The target is a TIGR01244 family phosphatase from Burkholderiales, possibly just one domain of it: MTDSLRCERIDDDLAITGQLVPQALAAVAAAGFRAVINNRPDHEGGAAQPTSDEIEQAARAAGLDYRWVPVPPSGHTLQQAQAMARAVAELPKPVLAFCRTGRRSAALHRLGQDRS

The starting binder is a nanobody: QVQLVESGGGLVQAGASLRLSCAASGSLLSLPGHVMGWYRQAPGKQRELVAAINEGRGTINYADSVKGRFTISRDRAKNMVYLQMNSLKPEDTAVYYCNFGVMGRGVLTTSWGQGTQVTVSS

The predicted pose of the binder on its target:
């Protein structure tokens, strides 16, 4: 059985992707990622969106560290950018970050790097 | 693509040992940075990590629940991955899956074997 997941490498330590489902976390770990960052607020996509708790449980079962740094689609704050930078610095690498499409995760990472 | 075939499962008493084997084949095995390992799944539960070897980083990772009891190893010449399971507990009862994973050119690819049943009776 073979599964594929589209993701984009941002740098040596971080890749981004769109919304993960709990069943995908084993595949994330199997590909060599060590941690997942969730940048999506709960309930943004309604009942069909897995909650942060559901993703965390699946991530930990797969042997992945997990951090939730939610950022709404309307924009982000400096504190959210700082929280993202801390998460990337603290978590074991490589890290896979996600939101609905991955764009917020990429933008937040760039902003955090600029303030280091 | 990678094909994975597990063997070595069975029914044993608590405290016993088993050795699982995984025969791997396929062109993706030549890619640097791939990961091979073992996951397990009990009925009604999520598939969980048991042990993995990350070829690119040169690291081995174990689930906390198996540390000190299980050992993963690999014979690259034979394309075999092994899981030595000592001091087995009823909680270790599950289907054990060999897996392969790699990230290349923006695509994360994973492969799983069909699984081998391990049952540990008290």
């Amino acid at each position: 059985m073979t599964d594929s997941l589209r993701c984009e490498r941002i740098d040596d330590d971080l890749a981004i992707t769109g919304q993960l489902v709990p069943q995908a976390l084993a595949a994330v770990a199997a590909a060599g990622f060590r941690a997942v960052i969730n940048n999506r607020p709960d309930h943004e996509g309604g009942a069909a969106q897995p909650t942060s708790d559901e993703i965390e449980q699946a991530a930990r079962a797969a042997g992945l560290d997990y951090r939730w740094v939610p950022v709404p689609p309307s924009g982000h704050t400096l504190q959210q950018a700082q929280a993202m930078a801390r998460a990337v610095a603290e978590l074991p690498k490589p890290v896979l970050a996600f939101c609905r499409t991955g764009r917020r995760s990429a933008a937040l990472h760039r902003l955090g790097q600029d303030r280091s | 693509q990678v094909q994975l075939v597990e063997s070595g499962g069975g029914l044993v008493q608590a405290g016993a040992s088993l050795r699982l084997s995984c025969a791997a084949s396929g062109s993706l095995l030549s890619l640097p940075g791939h990961v091979m390992g073992w996951y397990r799944q009990a009925p009604g539960k999520q598939r969980e990590l048991v042990a993995a070897i990350n070829e690119g980083r040169g690291t081995i990772n174990y689930a906390d629940s198996v540390k000190g009891r299980f050992t993963i190893s690999r014979d690259r010449a034979k394309n075999m991955v092994y899981l030595q399971m000592n001091s087995l507990k009823p909680e270790d009862t599950a289907v054990y899956y060999c897996n392969f994973g790699v990230m290349g050119r923006g695509v994360l690819t994973t492969s799983w074997g069909q699984g081998t049943q391990v049952t540990v009776s008290s």

The site combines the target's N-terminal strand with an alanine-rich helical patch. The binder's CDR3 runs along the strand, hydrogen bonding backbone to backbone with target M1, D3, L5 and C7, while framework residues rest on the helices around target A26 and A61. Numbering is sequential along each chain, not by an antibody scheme, and all replacements are in the binder. Every structure and binding outcome here is computed, not measured.

R105→I changes a CDR3 residue that only grazes target R6. The predicted outcome for engagement of the target is a large loss. The variant has no reliable pose, which so faint a contact does not explain. A β-branched, nonpolar side chain may suit this part of the loop poorly.

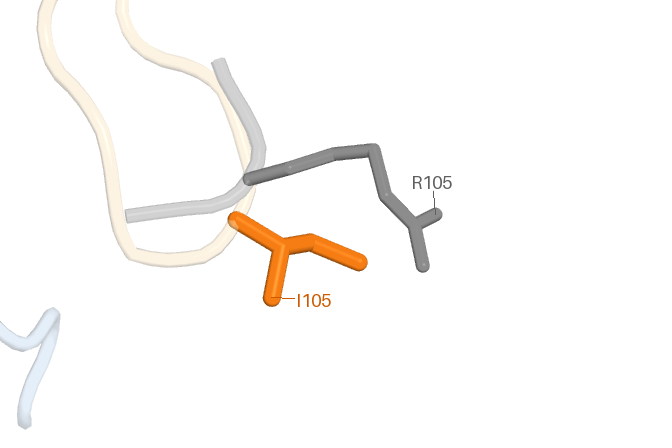
R105→I has no target residue close enough to draw; close-ups show old side chains in gray, new ones in orange and target residues in blue. The close-ups each come from a single predicted structure, whose polar contacts are dashed; the discussion ignores those that don't recur across predictions.

R57→W replaces a CDR2 arginine lying against target P94. The variant's modelled binding falls far below that of the running best, still the starting design. No dependable pose emerges, perhaps because a rigid indole cannot settle where a flexible, charged chain does.

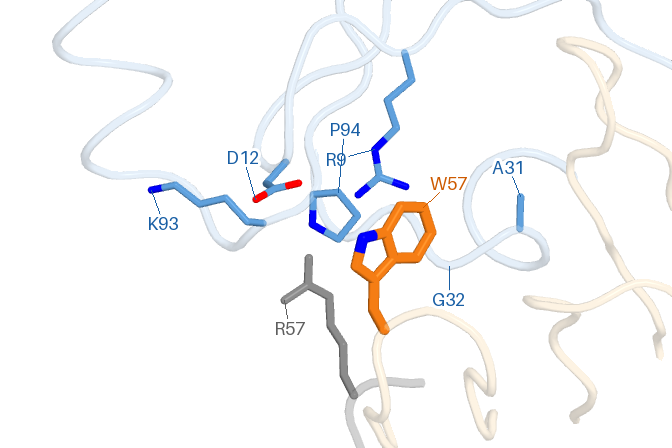
R57→W, with target residues including R9, D12, K93 and P94.

R57→Y/N61→Y/T110→K alters that arginine, an asparagine skimming target R34, and a threonine that pairs with the backbone of target D3 and contacts A27. The predicted direction of binding is steeply downward, and the pose is uncertain. Lysine may be too long and charged for the alanine patch, though either tyrosine could contribute.

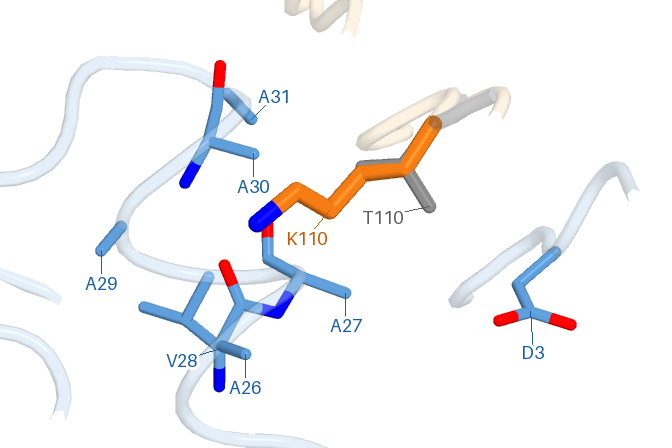
T110→K, overlaid on the earlier pose, near target D3, A27, A30 and A31.

G101→D/G106→S/L108→F acts within CDR3. G101 brushes target A30 and A31, G106 pairs with the backbone of C7, and L108 pairs with L5 while nestling among L5, C7, A31 and F33. With these replacements, expected binding is much weaker than for the running best. No clear pose forms. A charge beside the alanines or a ring in the leucine's niche could be responsible.

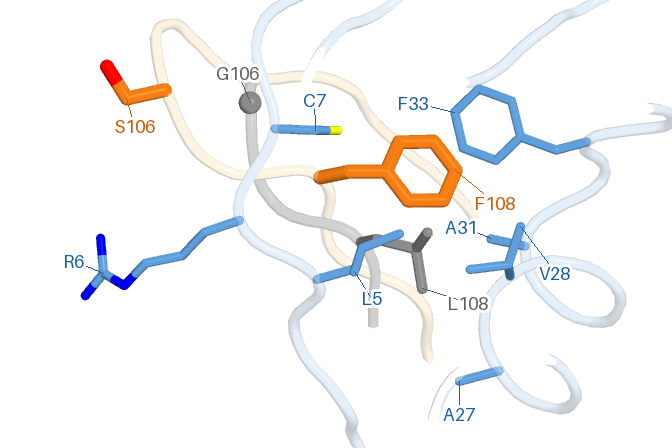
L108→F and G106→S, with target L5, C7, A31 and F33.

L28→G/M36→F/V102→M changes two CDR1 residues without steady target contact and a valine that grazes target A31. The computed outcome is a loss, with no trustworthy pose. The contacts offer little explanation, and the effect may lie in the binder's own packing.

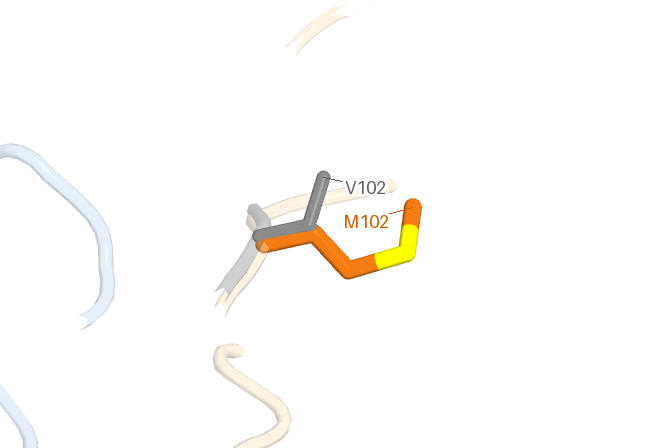
V102→M, with no target residue near enough to draw.

G101→Q/V102→A/T109→H involves the glycine and valine near target A31 and a threonine lightly touching target T2, D3 and S4. This variant is predicted to underperform the running best by a wide margin. Its placement is unresolved. Glutamine may crowd the helix, but its effect is not isolated.

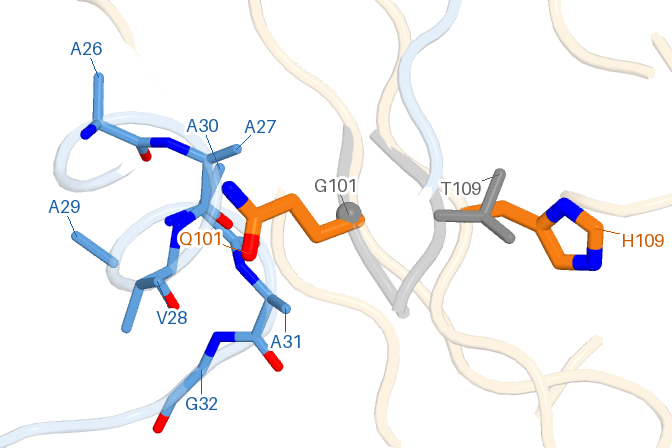
G101→Q and T109→H, overlaid on the earlier pose, beside target A26 to G32.

G101→L changes only the glycine facing target A30 and A31. Predicted binding moves downward, and the binder finds no settled position. Since even a nonpolar side chain fares poorly by this nonpolar patch, space or backbone freedom is probably the constraint.

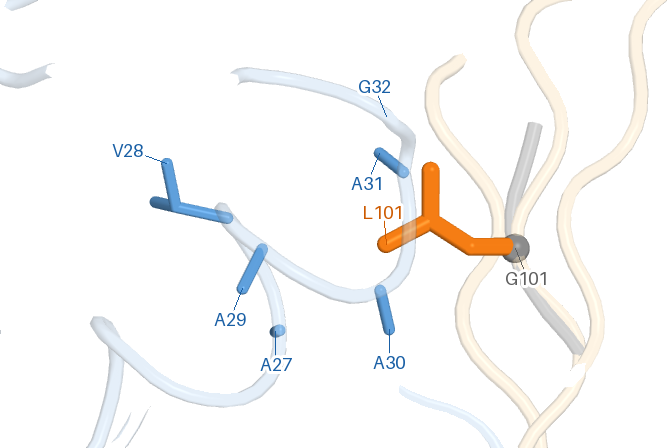
G101→L, overlaid on the earlier pose, beside target A27 to G32.

N61→S shortens the CDR2 residue at the fringe of target R34. With serine in place, modelled binding is weaker than for the running best. No reliable pose results, and the slight original contact does not reveal why.

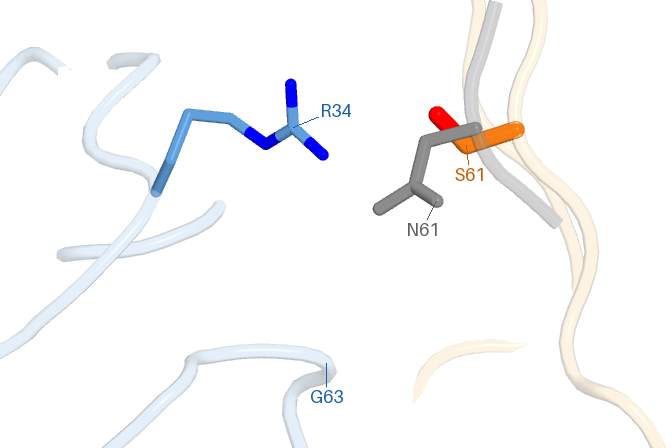
N61→S, with target R34 and G63.

V35→S replaces a CDR1 valine resting on target A30. The predicted outcome for engagement is a loss, again without a firm pose. A small polar side chain is probably a poorer partner for the alanine's methyl group.

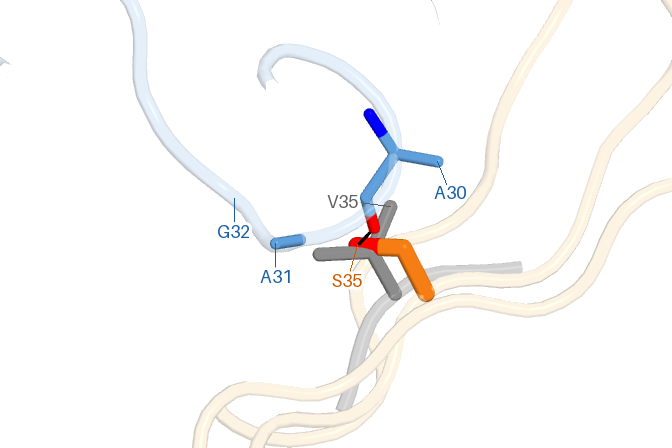
V35→S, with target A30, A31 and G32.

R57→G/T109→P/T110→I removes the side chain on target P94 and changes both threonines alongside target D3. The variant is expected to bind far less well than the running best, and its pose is undetermined. Proline could distort the paired strand, although the other replacements may also matter.

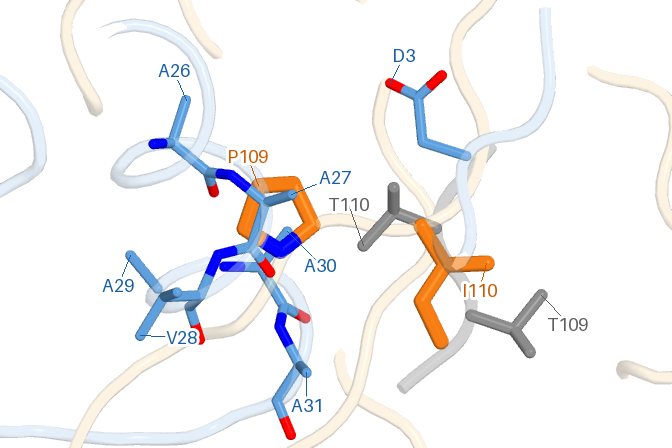
T110→I and T109→P, overlaid on the earlier pose, near target D3, A27 and A31.

G106→S, now alone, changes the glycine paired with target C7. The predicted direction is upward, and this variant becomes the running best. The backbone bond persists, binder Y39 gains contact with target A30, and binder T110 hydrogen bonds to the backbone of target A27, while binder V107 leaves target R6. Serine may steady the strand by limiting its flexibility. The earlier loss with G101→D/G106→S/L108→F therefore probably comes from serine's companions.

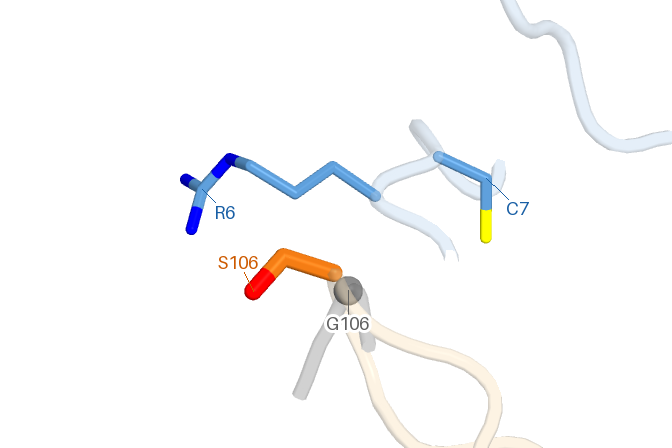
G106→S, with target R6 and C7.

H34→Y/V35→T/S106→G alters a histidine without steady contact, the valine now only brushing target A30 to G32, and the serine paired with target C7. With these in place, computed binding is much weaker than for the running best. Y34 makes no steady contact, T35 remains peripheral, and G106 keeps the backbone bond. The Y39 and T110 contacts that arrived with serine disappear, as does binder W112's contact with target A30. The reversal at 106 plausibly contributes, though the CDR1 changes may too.

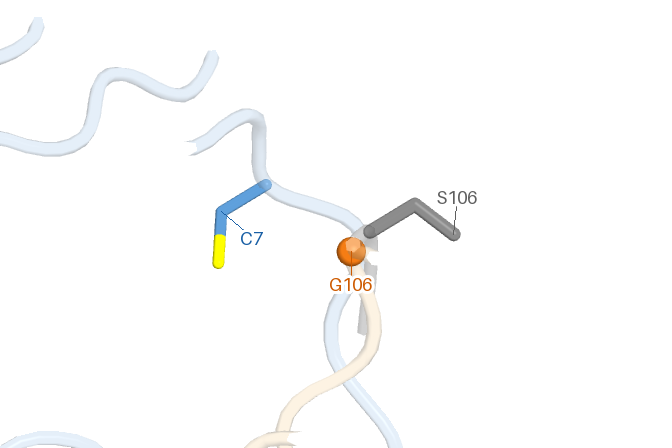
S106→G, with target C7.

V35→T/R105→N/S111→G changes the same valine, an arginine now paired with the backbone of target R9, and a serine hydrogen bonded to target T2. The predicted outcome is a large loss, with no dependable pose. Glycine may loosen the strand's end, and V35→T again accompanies a decline, but neither is isolated.

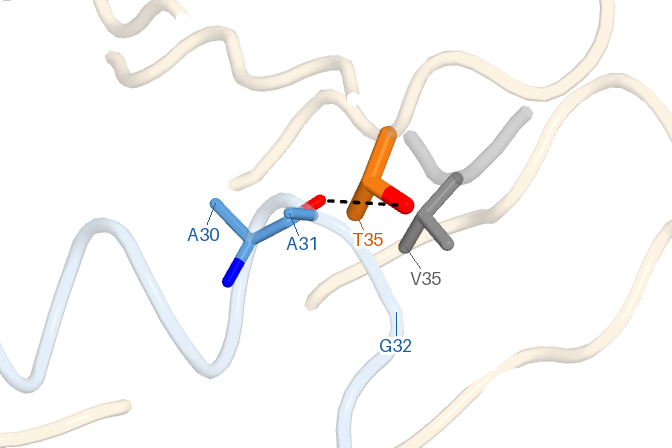
V35→T, with target A30, A31 and G32.

R105→S/L108→I/S111→N revisits the partners of target R9 and T2, along with the leucine against target L5, A31 and F33. Its modelled binding far outperforms the running best, and all three replacements are carried forward. S105 and I108 keep their backbone bonds, I108 contacts target L5, C7 and F33, and N111 both bonds to and packs against target T2. Binder M103 trades target R9 for P94, W112 reaches target A27, and V107 leaves target S4. Isoleucine's preference for strands and asparagine's longer reach may both help, but the credit belongs to the set.

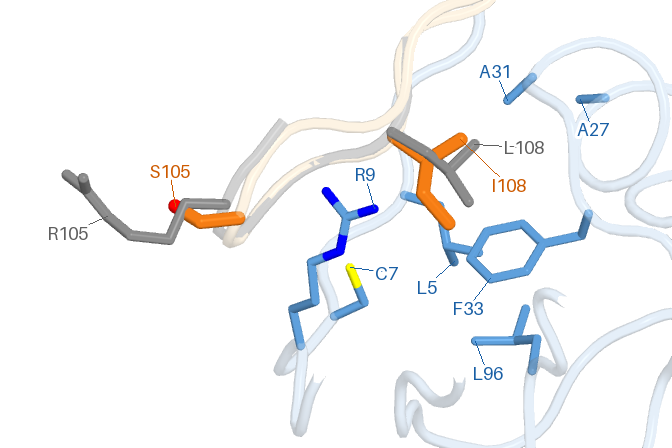
L108→I and R105→S, with target L5, C7, R9 and F33.

S105→A/S106→T/T109→I changes the serines paired with target R9 and C7 and the threonine skirting target T2 to S4 and A31. Predicted binding heads sharply downward. Both backbone bonds survive, I109 only grazes target T2 and D3, and binder N99 loses contact with target A30. These small shifts do not account for so large a drop.

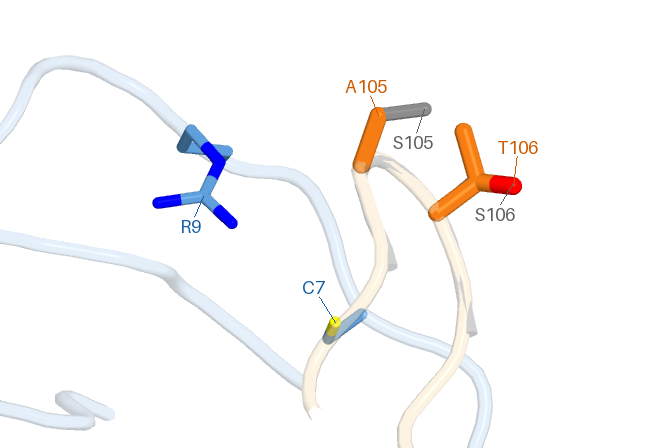
S106→T and S105→A, with target C7 and R9.

G101→I returns to the glycine beside target A30 and A31. With isoleucine in place, expected binding is far weaker than for the running best, and no convincing pose remains. Aspartate, glutamine, leucine and isoleucine here all appear in losing variants, the last two alone, suggesting little room for a side chain.

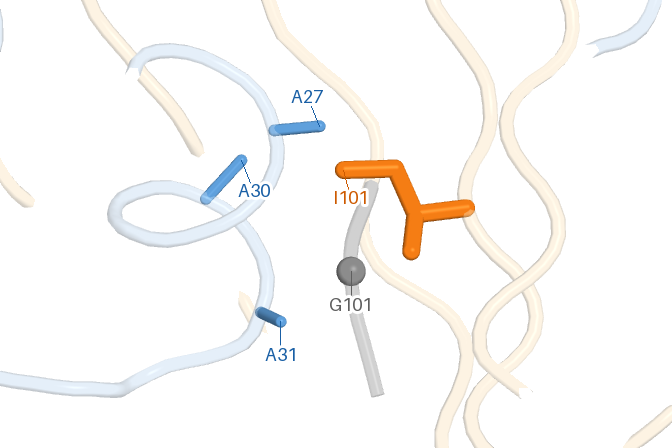
G101→I, with target A27, A30 and A31.

V102→I/S105→R/T110→V changes the valine grazing target A31, the serine paired with target R9, and the threonine bonded to the backbones of target D3 and A27. The predicted outcome is an improvement, giving a new running best. I102 stays peripheral, and R105 keeps the backbone pairing. V110 retains the D3 bond and gives up the one to A27, but packs across target A27, A30 and A31. Binder N99, I108 and W112 lose contact with target A30, C7 and A27, respectively. Exchanging hydroxyl for methyl plausibly suits these alanines, although valine is not tested alone.

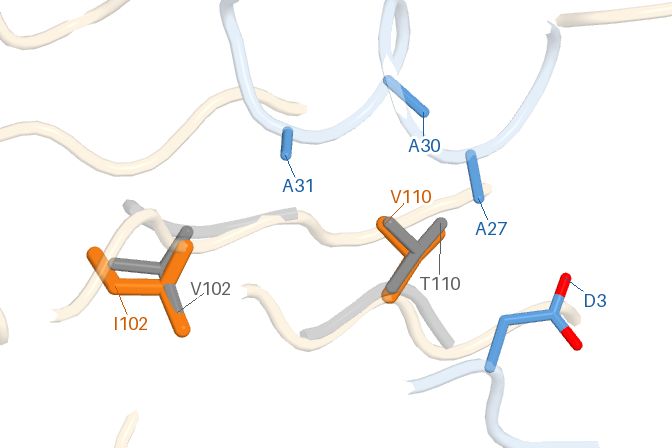
T110→V and V102→I, with target D3, A27, A30 and A31.

This last variant is the best overall. It carries V102→I/G106→S/L108→I/T110→V/S111→N, has a confidently modelled interface, and is predicted to bind far better than the start.

Its sequence is: QVQLVESGGGLVQAGASLRLSCAASGSLLSLPGHVMGWYRQAPGKQRELVAAINEGRGTINYADSVKGRFTISRDRAKNMVYLQMNSLKPEDTAVYYCNFGIMGRSVITVNWGQGTQVTVSS

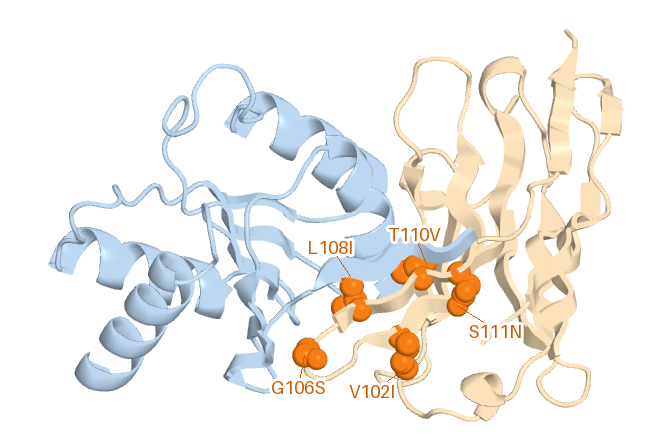
The final complex, with the target pale blue, the binder pale orange and side chains that differ from the start as orange spheres.

For this target, the predictions favor a binder strand whose backbone at 105, 106, 108, 110 and 112 pairs with target R9, C7, L5, D3 and M1. Serine at 106 is the only gain traced to a single replacement. With less certainty, they favor compact, branched nonpolar side chains at 108 and 110, against target L5 and the alanines, and a hydrogen-bonding side chain at 111 for target T2. Arginine and serine both serve at 105. Around the strand, binder M103 covers target F33 and P94, aromatic Y39 and W112 cover target A26 and A30, and L49 bonds to the backbone of target A61, though these positions are never varied.

The predictions also favor keeping binder G101, V35, R57 and N61. They argue against bulky side chains at 101, serine at 35 or 61, tryptophan at 57 and isoleucine at 105, even where the original residue makes little contact with the target.